Substitutions in a nanobody designed against CSEP0081

CSEP0081 is a putative effector protein of Blumeria hordei, the barley powdery mildew fungus. The sequence used here may represent a single domain of it.

Target sequence: MKFSNIPEITTILSLFTSLCATQGVNSGNAKYNCSGVIFYSESINASTAMASTINIGSLNGYPAPYPVYGLSGTAPYHLFPMVKDVMVYAGGVVSKFFLIIDINDIEQGMVYVREGYEGYLPCTAM

Starting nanobody (VHH) sequence: QVQLVESGGGLVQAGGSLRLSCAASGSISNILLSGWYRQAPGKQRELVAAITGAGKITYADSVKGRFTLSRDNAKNTVYLQMNSLKPEDTAVYYCNVNRGDAYWGQGTQVTVSS

Folding the sequences together gives this model.
């Protein structure tokens, strides 16, 4: 959409730019929406590489076993923390978002935890 | 077809400094993550510092403020400046490049004496 001298169009684009500017520090395509928190492809790809590079459990207990079945990848699966506005988790406080990695070190989506719900909820693919 | 060669390790007294270099041979593209990991005897390999393809840097908590990671893309080289070294920094330091497949250097020994 080209900009024009119409103030309403400029205002709408300004709102879109502001909204995009407030979403995460990550670059690349928006890939998962975890209850309103967006995770981007660069962070996901770098975090997949990190999880595949370190030993299971070596970073505050992560990558940690995720004993589920029915995902498209190859079990077993592990979870690796994802933190809003953090490119790659490297220790410290674990948030409520997690990356799923299969045995072949291929990312299989994200899950999150919610207060009052026992278990993991899937993030929506974008 | 990527070979990584670490250099700059050695023996140093506590409080001293070392600078590690990791030079990559061959053509490097599509790097997802590269950086330094270390392993002390009897311990698991752990992250020290890593840099994404876009240049965002992550440090382990134990080295923040003392270690600085940098990359010279023209030379296909990643550097780790280690200041204020402590005996607990003693380990073999490994360079890693991940492009979906992982490539590891042979390791360079860093020994910090008290």
């Amino acid at each position: 959409m080209k900009f024009s001298n119409i103030p309403e169009i400029t205002t709408i684009l300004s709102l879109f730019t502001s909204l995009c500017a407030t979403q995460g520090v990550n670059s690349g395509n928006a890939k998962y929406n975890c209850s309103g928190v967006i995770f981007y492809s660069e962070s996901i790809n770098a975090s997949t590489a990190m999880a595949s590079t370190i030993n299971i459990g070596s970073l505050n207990g992560y990558p940690a076993p995720y004993p589920v079945y029915g995902l498209s990848g190859t079990a077993p699966y592990h979870l690796f923390p994802m933190v809003k506005d953090v490119m790659v988790y490297a220790g410290g406080v674990v948030s409520k978002f997690f990356l799923i990695i299969d045995i072949n070190d291929i990312e299989q989506g994200m899950v999150y935890v919610r207060e009052g719900y026992e278990g993991y909820l899937p993030c929506t693919a974008m | 077809q990527v070979q990584l060669v670490e250099s700059g390790g050695g023996l140093v007294q506590a409080g001293g400094s070392l600078r590690l270099s990791c030079a990559a041979s061959g053509s490097i593209s599509n790097i997802l993550l590269s950086g330094w990991y270390r392993q002390a005897p009897g311990k698991q390999r752990e992250l020290v510092a890593a840099i994404t393809g876009a240049g965002k840097i992550t440090y382990a908590d134990s080295v923040k403020g003392r270690f600085t990671l940098s990359r010279d893309n023209a030379k296909n080289t990643v550097y780790l400046q280690m200041n204020s070294l402590k005996p607990e920094d003693t380990a073999v330091y490994y360079c890693n490049v991940n492009r979906g497949d992982a490539y590891w250097g042979q390791g360079t020994q860093v020994t910090v004496s008290s």

The site examined on the target comprised a helical stretch from Glu42 to Thr53 and loop residues Val25, Ser27, Ile54, Asn55, Ser58, Val86 to Val88 and Ala90 to Gly92. Residues are numbered sequentially along each chain, without an antibody numbering scheme. All structures and binding outcomes were computed, and none was measured experimentally.

In each round, a script introduced substitutions into the working design, the best nanobody so far, and the variant was compared with it. The starting nanobody, which could not be placed reliably on the target, was the first working design.

The first round combined A50F/T52G in CDR2, and the variant was predicted to bind worse. It exchanged a methyl group for an aromatic ring and removed a small polar side chain nearby. Neither nanobody had a dependable pose, so no contact explained the result, and the substitutions could not be judged separately. Both were discarded.

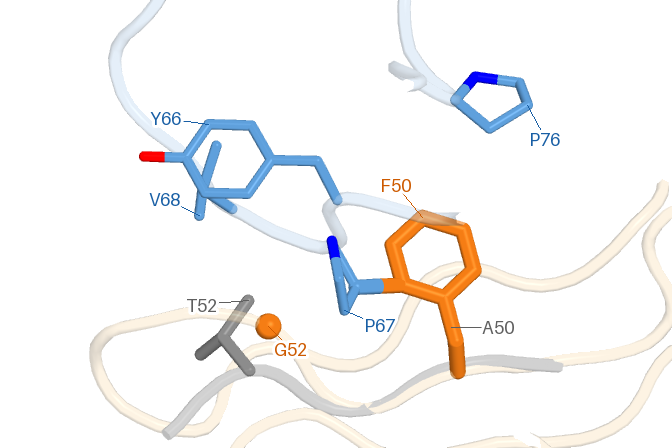
A50F/T52G near target Tyr66, Pro67, Val68 and Pro76, with the earlier binder laid onto the new pose, old side chains in gray, new ones in orange and target residues in blue. These views use one predicted model apiece and draw its polar contacts as dashes; the text follows the consensus of the predictions, so the two can differ.

L32H, in CDR1, made the nanobody less likely to bind, by the model. A polar ring replaced an aliphatic side chain, but the binding mode remained uncertain and offered no explanation. Leu32 was kept.

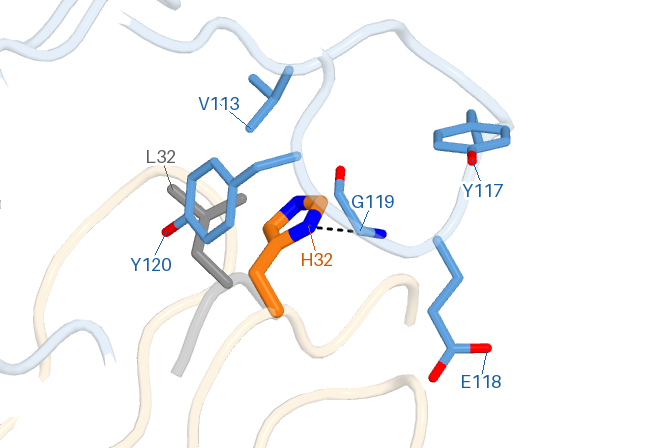
L32H with target Val113, Tyr117, Glu118 and Tyr120, the earlier binder laid onto the new pose.

Round three tested T58P in CDR2, which was predicted to destabilize the complex. Proline restricts the backbone and lacks an amide hydrogen, although without a credible pose neither property could be tied to the outcome. The substitution was dropped.

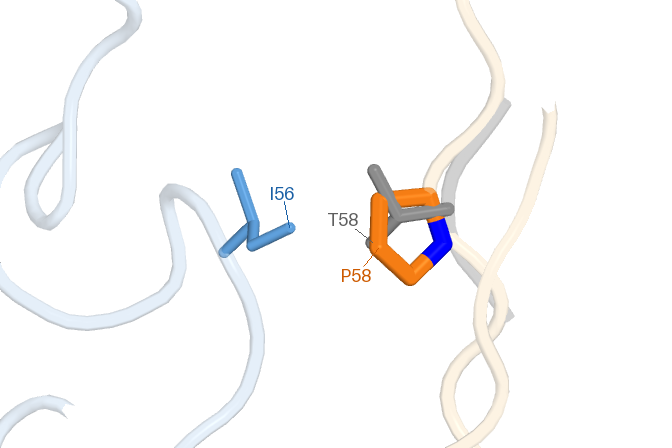
T58P beside target Ile56, the earlier binder laid onto the new pose.

With T52F, the nanobody was predicted to bind worse. This CDR2 position gained bulk and lost its hydroxyl group, but its contacts could not be established before or after. The starting sequence remained the working design.

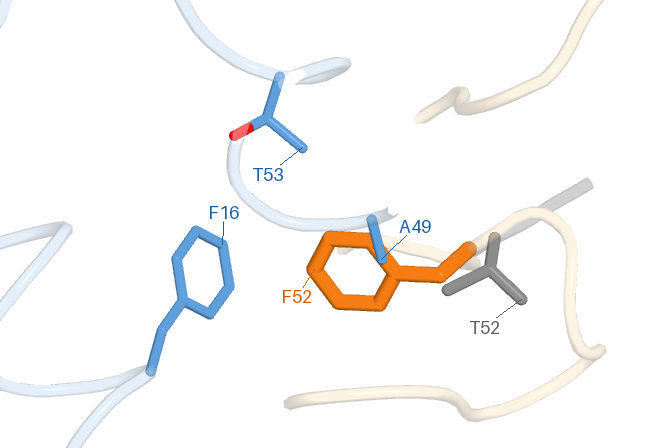
T52F with target Phe16, Ala49 and Thr53, the earlier binder laid onto the new pose.

Round five paired A50V/A54S in CDR2, and the variant was far more likely to bind, by the model. A well-defined pose emerged. Binder Val50 packed against target Met50, while binder Ser54 hydrogen-bonded to target Glu42 through both its backbone and its side chain. Valine offers more nonpolar surface than alanine to a flexible methionine, and a serine hydroxyl can join a backbone amide in donating to a carboxylate. Either substitution or both could have produced the gain, and the pair entered the working design.

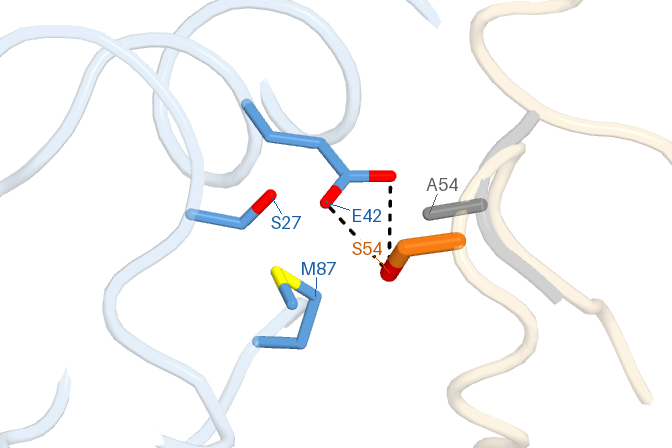
A54S with target Ser27, Glu42 and Met87.

S54N was predicted to bind far worse. Where binder Ser54 had engaged target Glu42, no reliable pose remained. Asparagine can also donate hydrogen bonds, but its longer side chain probably could not do so while the backbone stayed close to the carboxylate. Serine was retained.

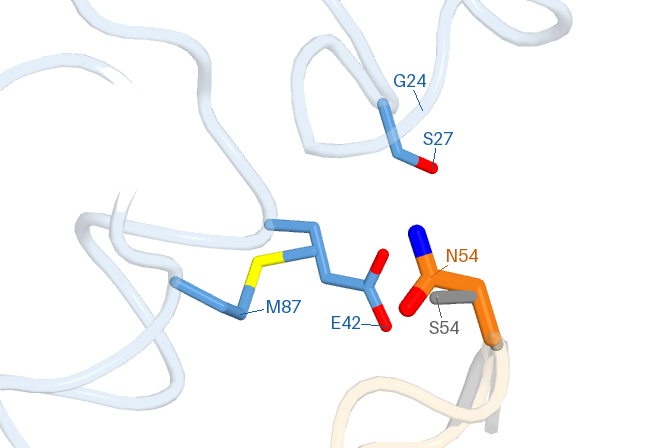
S54N laid onto the earlier pose, with target Gly24, Ser27, Glu42 and Met87.

In CDR3, N96W was predicted to destabilize the complex severely. Binder Asn96 had only grazed target Thr53, yet the tryptophan variant could not be placed with confidence. The large indole may have crowded the interface, since a weak contact need not mean spare room. Asn96 stayed.

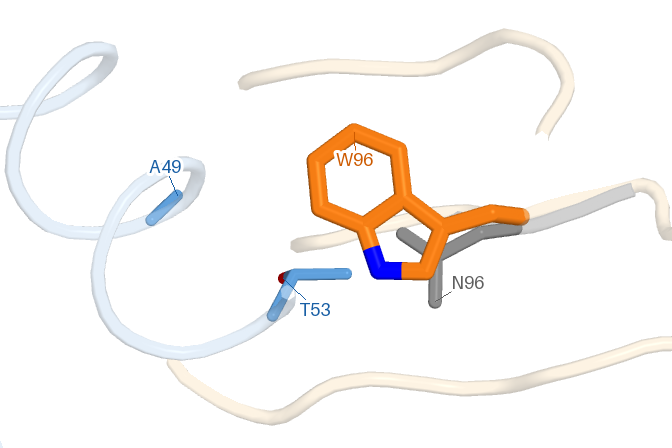
N96W laid onto the earlier pose, with target Ala49 and Thr53.

Round eight introduced S54H, leaving the nanobody much less likely to bind, by the model. The defined pose, with its bonds from binder Ser54 to target Glu42, disappeared. An imidazole is polar, but was presumably too bulky to reproduce the geometry of a hydroxyl, and the variant was set aside.

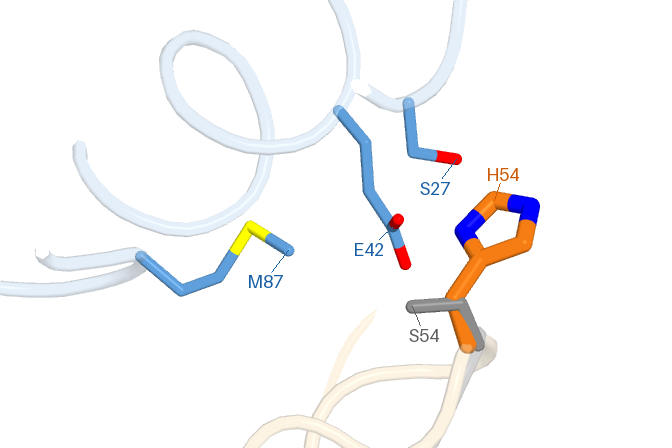
S54H laid onto the earlier pose, with target Ser27, Glu42 and Met87.

For S54M, the prediction was much worse binding. Methionine has no side-chain donor to offer target Glu42 in place of the serine hydroxyl. Any packing it might have found against nearby target Met87 apparently did not compensate, as the pose became uncertain. The working design was unchanged.

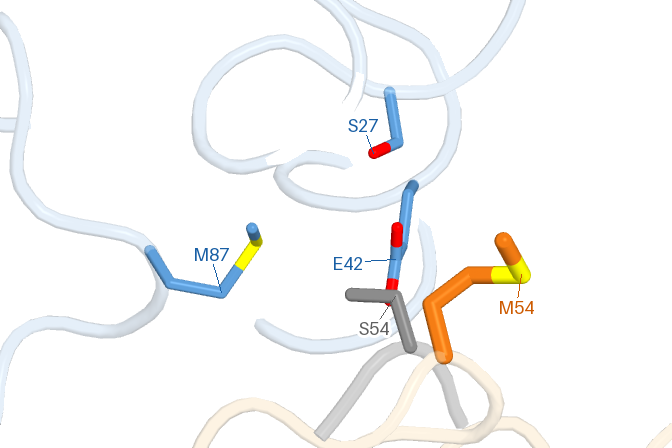
S54M with target Ser27, Glu42 and Met87.

T52Y was predicted to destabilize the complex greatly. In the working design, binder Thr52 hydrogen-bonded to target Glu42 and lay against target Met87, whereas the variant had no trustworthy pose. Tyrosine retains a hydroxyl but holds it much farther from the backbone, which suggested that this position needed a compact donor. Threonine was kept.

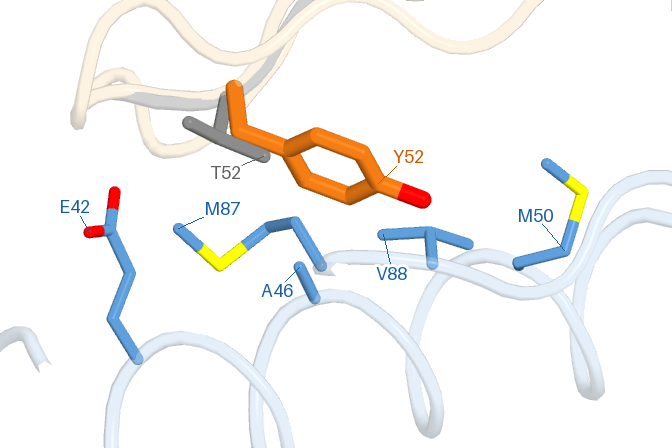
T52Y laid onto the earlier pose, with target Glu42, Ala46, Met50, Met87 and Val88.

Round eleven tested S54D, and the variant was predicted to bind far worse. Aspartate replaced the hydroxyl donating to target Glu42 with a second carboxylate, and the pose was no longer defined. Charge repulsion may have added to the loss of the donor. The substitution was not adopted.

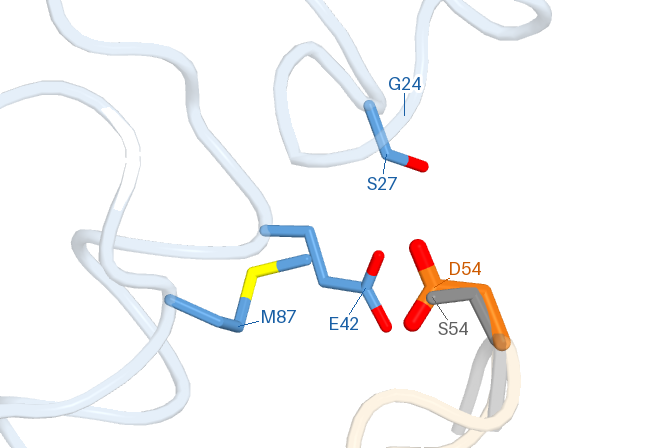
S54D laid onto the earlier pose, with target Gly24, Ser27, Glu42 and Met87.

S54A restored the original residue while keeping Val50, and the nanobody was far less likely to bind, by the model. The pose shifted, and binder Ala54 rested against target Thr53 instead of bonding to Glu42. Binder Thr52 and Gly53 also lost their hydrogen bonds to Glu42, and framework Tyr37 left target Ile54. Because alanine is essentially serine without the hydroxyl, that group appeared to hold the wider arrangement in place, which Val50 alone could not do. Ser54 was retained.

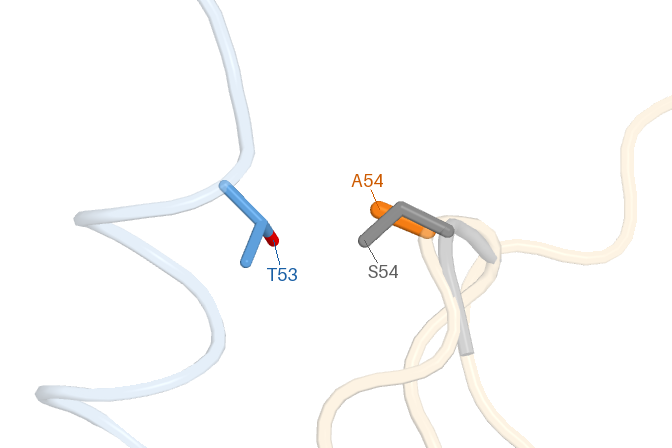
S54A beside target Thr53, the earlier binder laid onto the new pose.

K56N, in CDR2, was predicted to stabilize the complex. Binder Lys56 had packed against target Gly24 and Met87, and Asn56 kept only the Met87 contact, while binder Thr52 ceased to pack on that methionine. The contacts therefore did not account for the gain, though a shorter, neutral side chain may have been easier to accommodate beside these uncharged residues. Asn56 joined the working design.

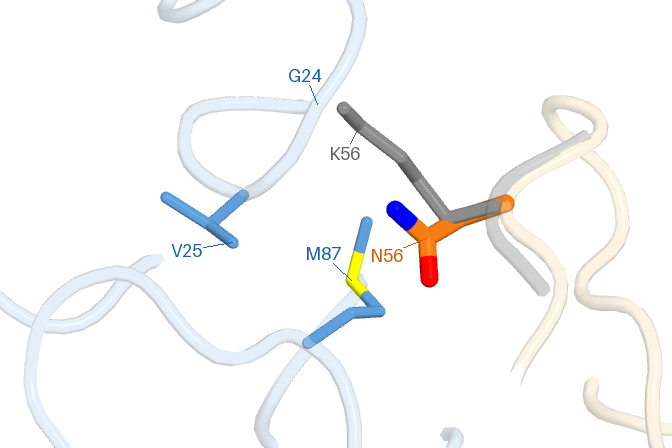
K56N with target Gly24, Val25 and Met87.

With T58N, the nanobody was predicted to bind better. Binder Thr58 had packed against target Ala90, whereas Asn58 lightly brushed the loop at Val86, Met87, Val88 and Ala90. An amide may suit the edge of a loop with exposed backbone, but no new hydrogen bond was seen, and the cause remained unclear. The substitution was carried forward.

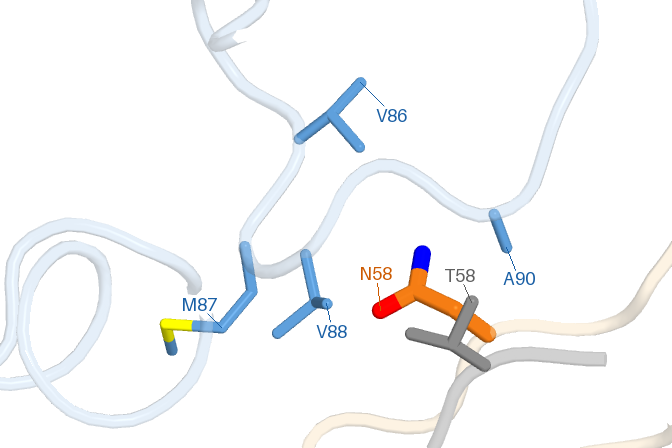
T58N with target Val86, Met87, Val88 and Ala90.

Round fifteen combined T52N/N96D, which was predicted to destabilize the complex markedly. Binder Thr52 had been bonded to target Glu42 and binder Asn96 had lain just within reach of target Thr53, but the variant lacked a reliable pose. A misplaced donor at position 52, a new charge at position 96, or both may have been responsible. Neither substitution was kept.

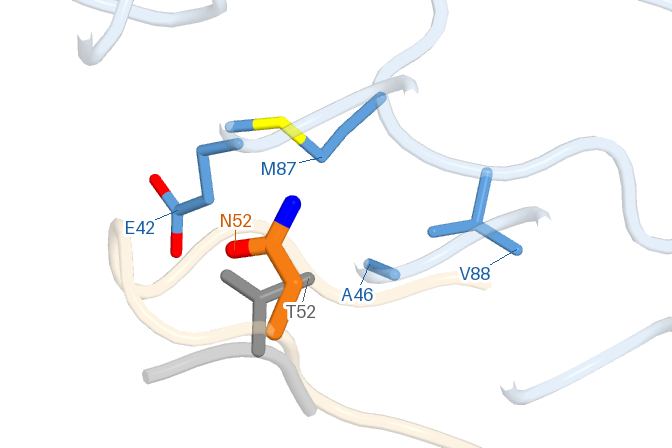
T52N laid onto the earlier pose, with target Glu42, Ala46, Met87 and Val88.

L32F made the nanobody much less likely to bind, by the model. Binder Leu32 had made only glancing contact with target Asn45, Ala46 and Ala49, and with phenylalanine the pose could not be resolved. A rigid ring may have fitted poorly against this helix or altered the shape of CDR1, so leucine stayed.

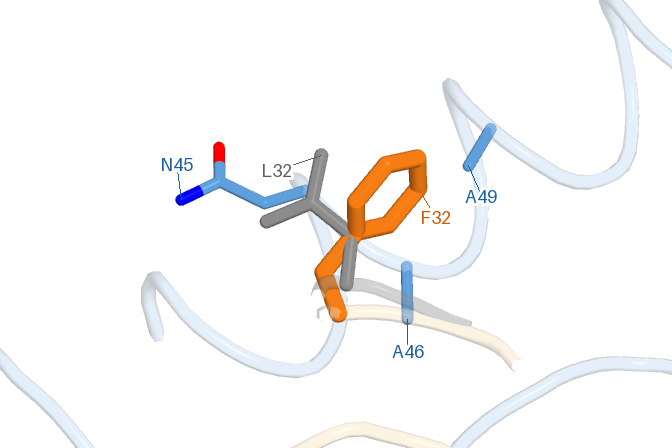
L32F laid onto the earlier pose, with target Asn45, Ala46 and Ala49.

The best design overall carried A50V/A54S/K56N/T58N. It had a confidently modelled interface and was predicted to bind far better than the starting nanobody.

Final sequence: QVQLVESGGGLVQAGGSLRLSCAASGSISNILLSGWYRQAPGKQRELVAVITGSGNINYADSVKGRFTLSRDNAKNTVYLQMNSLKPEDTAVYYCNVNRGDAYWGQGTQVTVSS

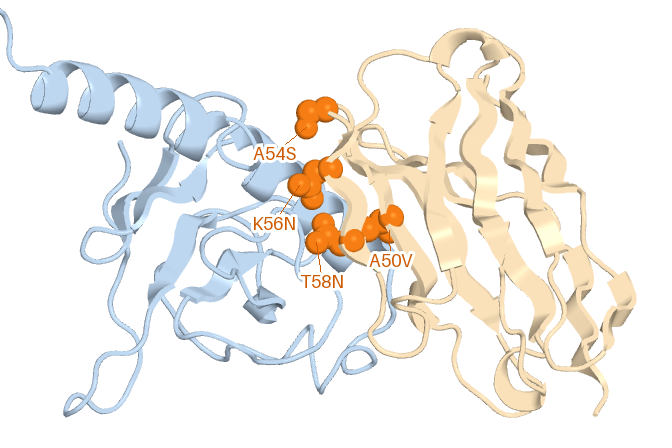
The whole final complex, with the target in pale blue, the binder in pale orange and side chains that differ from the start as orange spheres.

The predictions favored a binder that met target Glu42 with compact hydrogen-bond donors in CDR2, namely the hydroxyls of Thr52 and Ser54 and the backbone of Gly53 and Ser54. Beside these, they favored nonpolar packing along the target helix. Binder Leu33 covered target Ala49 and Met50, Val50 met Met50, and framework Leu47 bridged Met50 and Ala90. Binder Asn98 also lay against Ala49. Other framework residues gathered around target Thr53, with Tyr37 and Trp104 packing on it, Tyr37 extending to target Ile54, and Arg45 hydrogen-bonding to the Thr53 backbone. Near the target's Met87 loop, neutral asparagine was preferred at binder positions 56 and 58.

The predictions argued against replacing binder Ser54, whether with a smaller, larger or acidic residue, and against aromatic rings at binder positions 32, 52 and 96, even where the existing side chain made little contact with the target.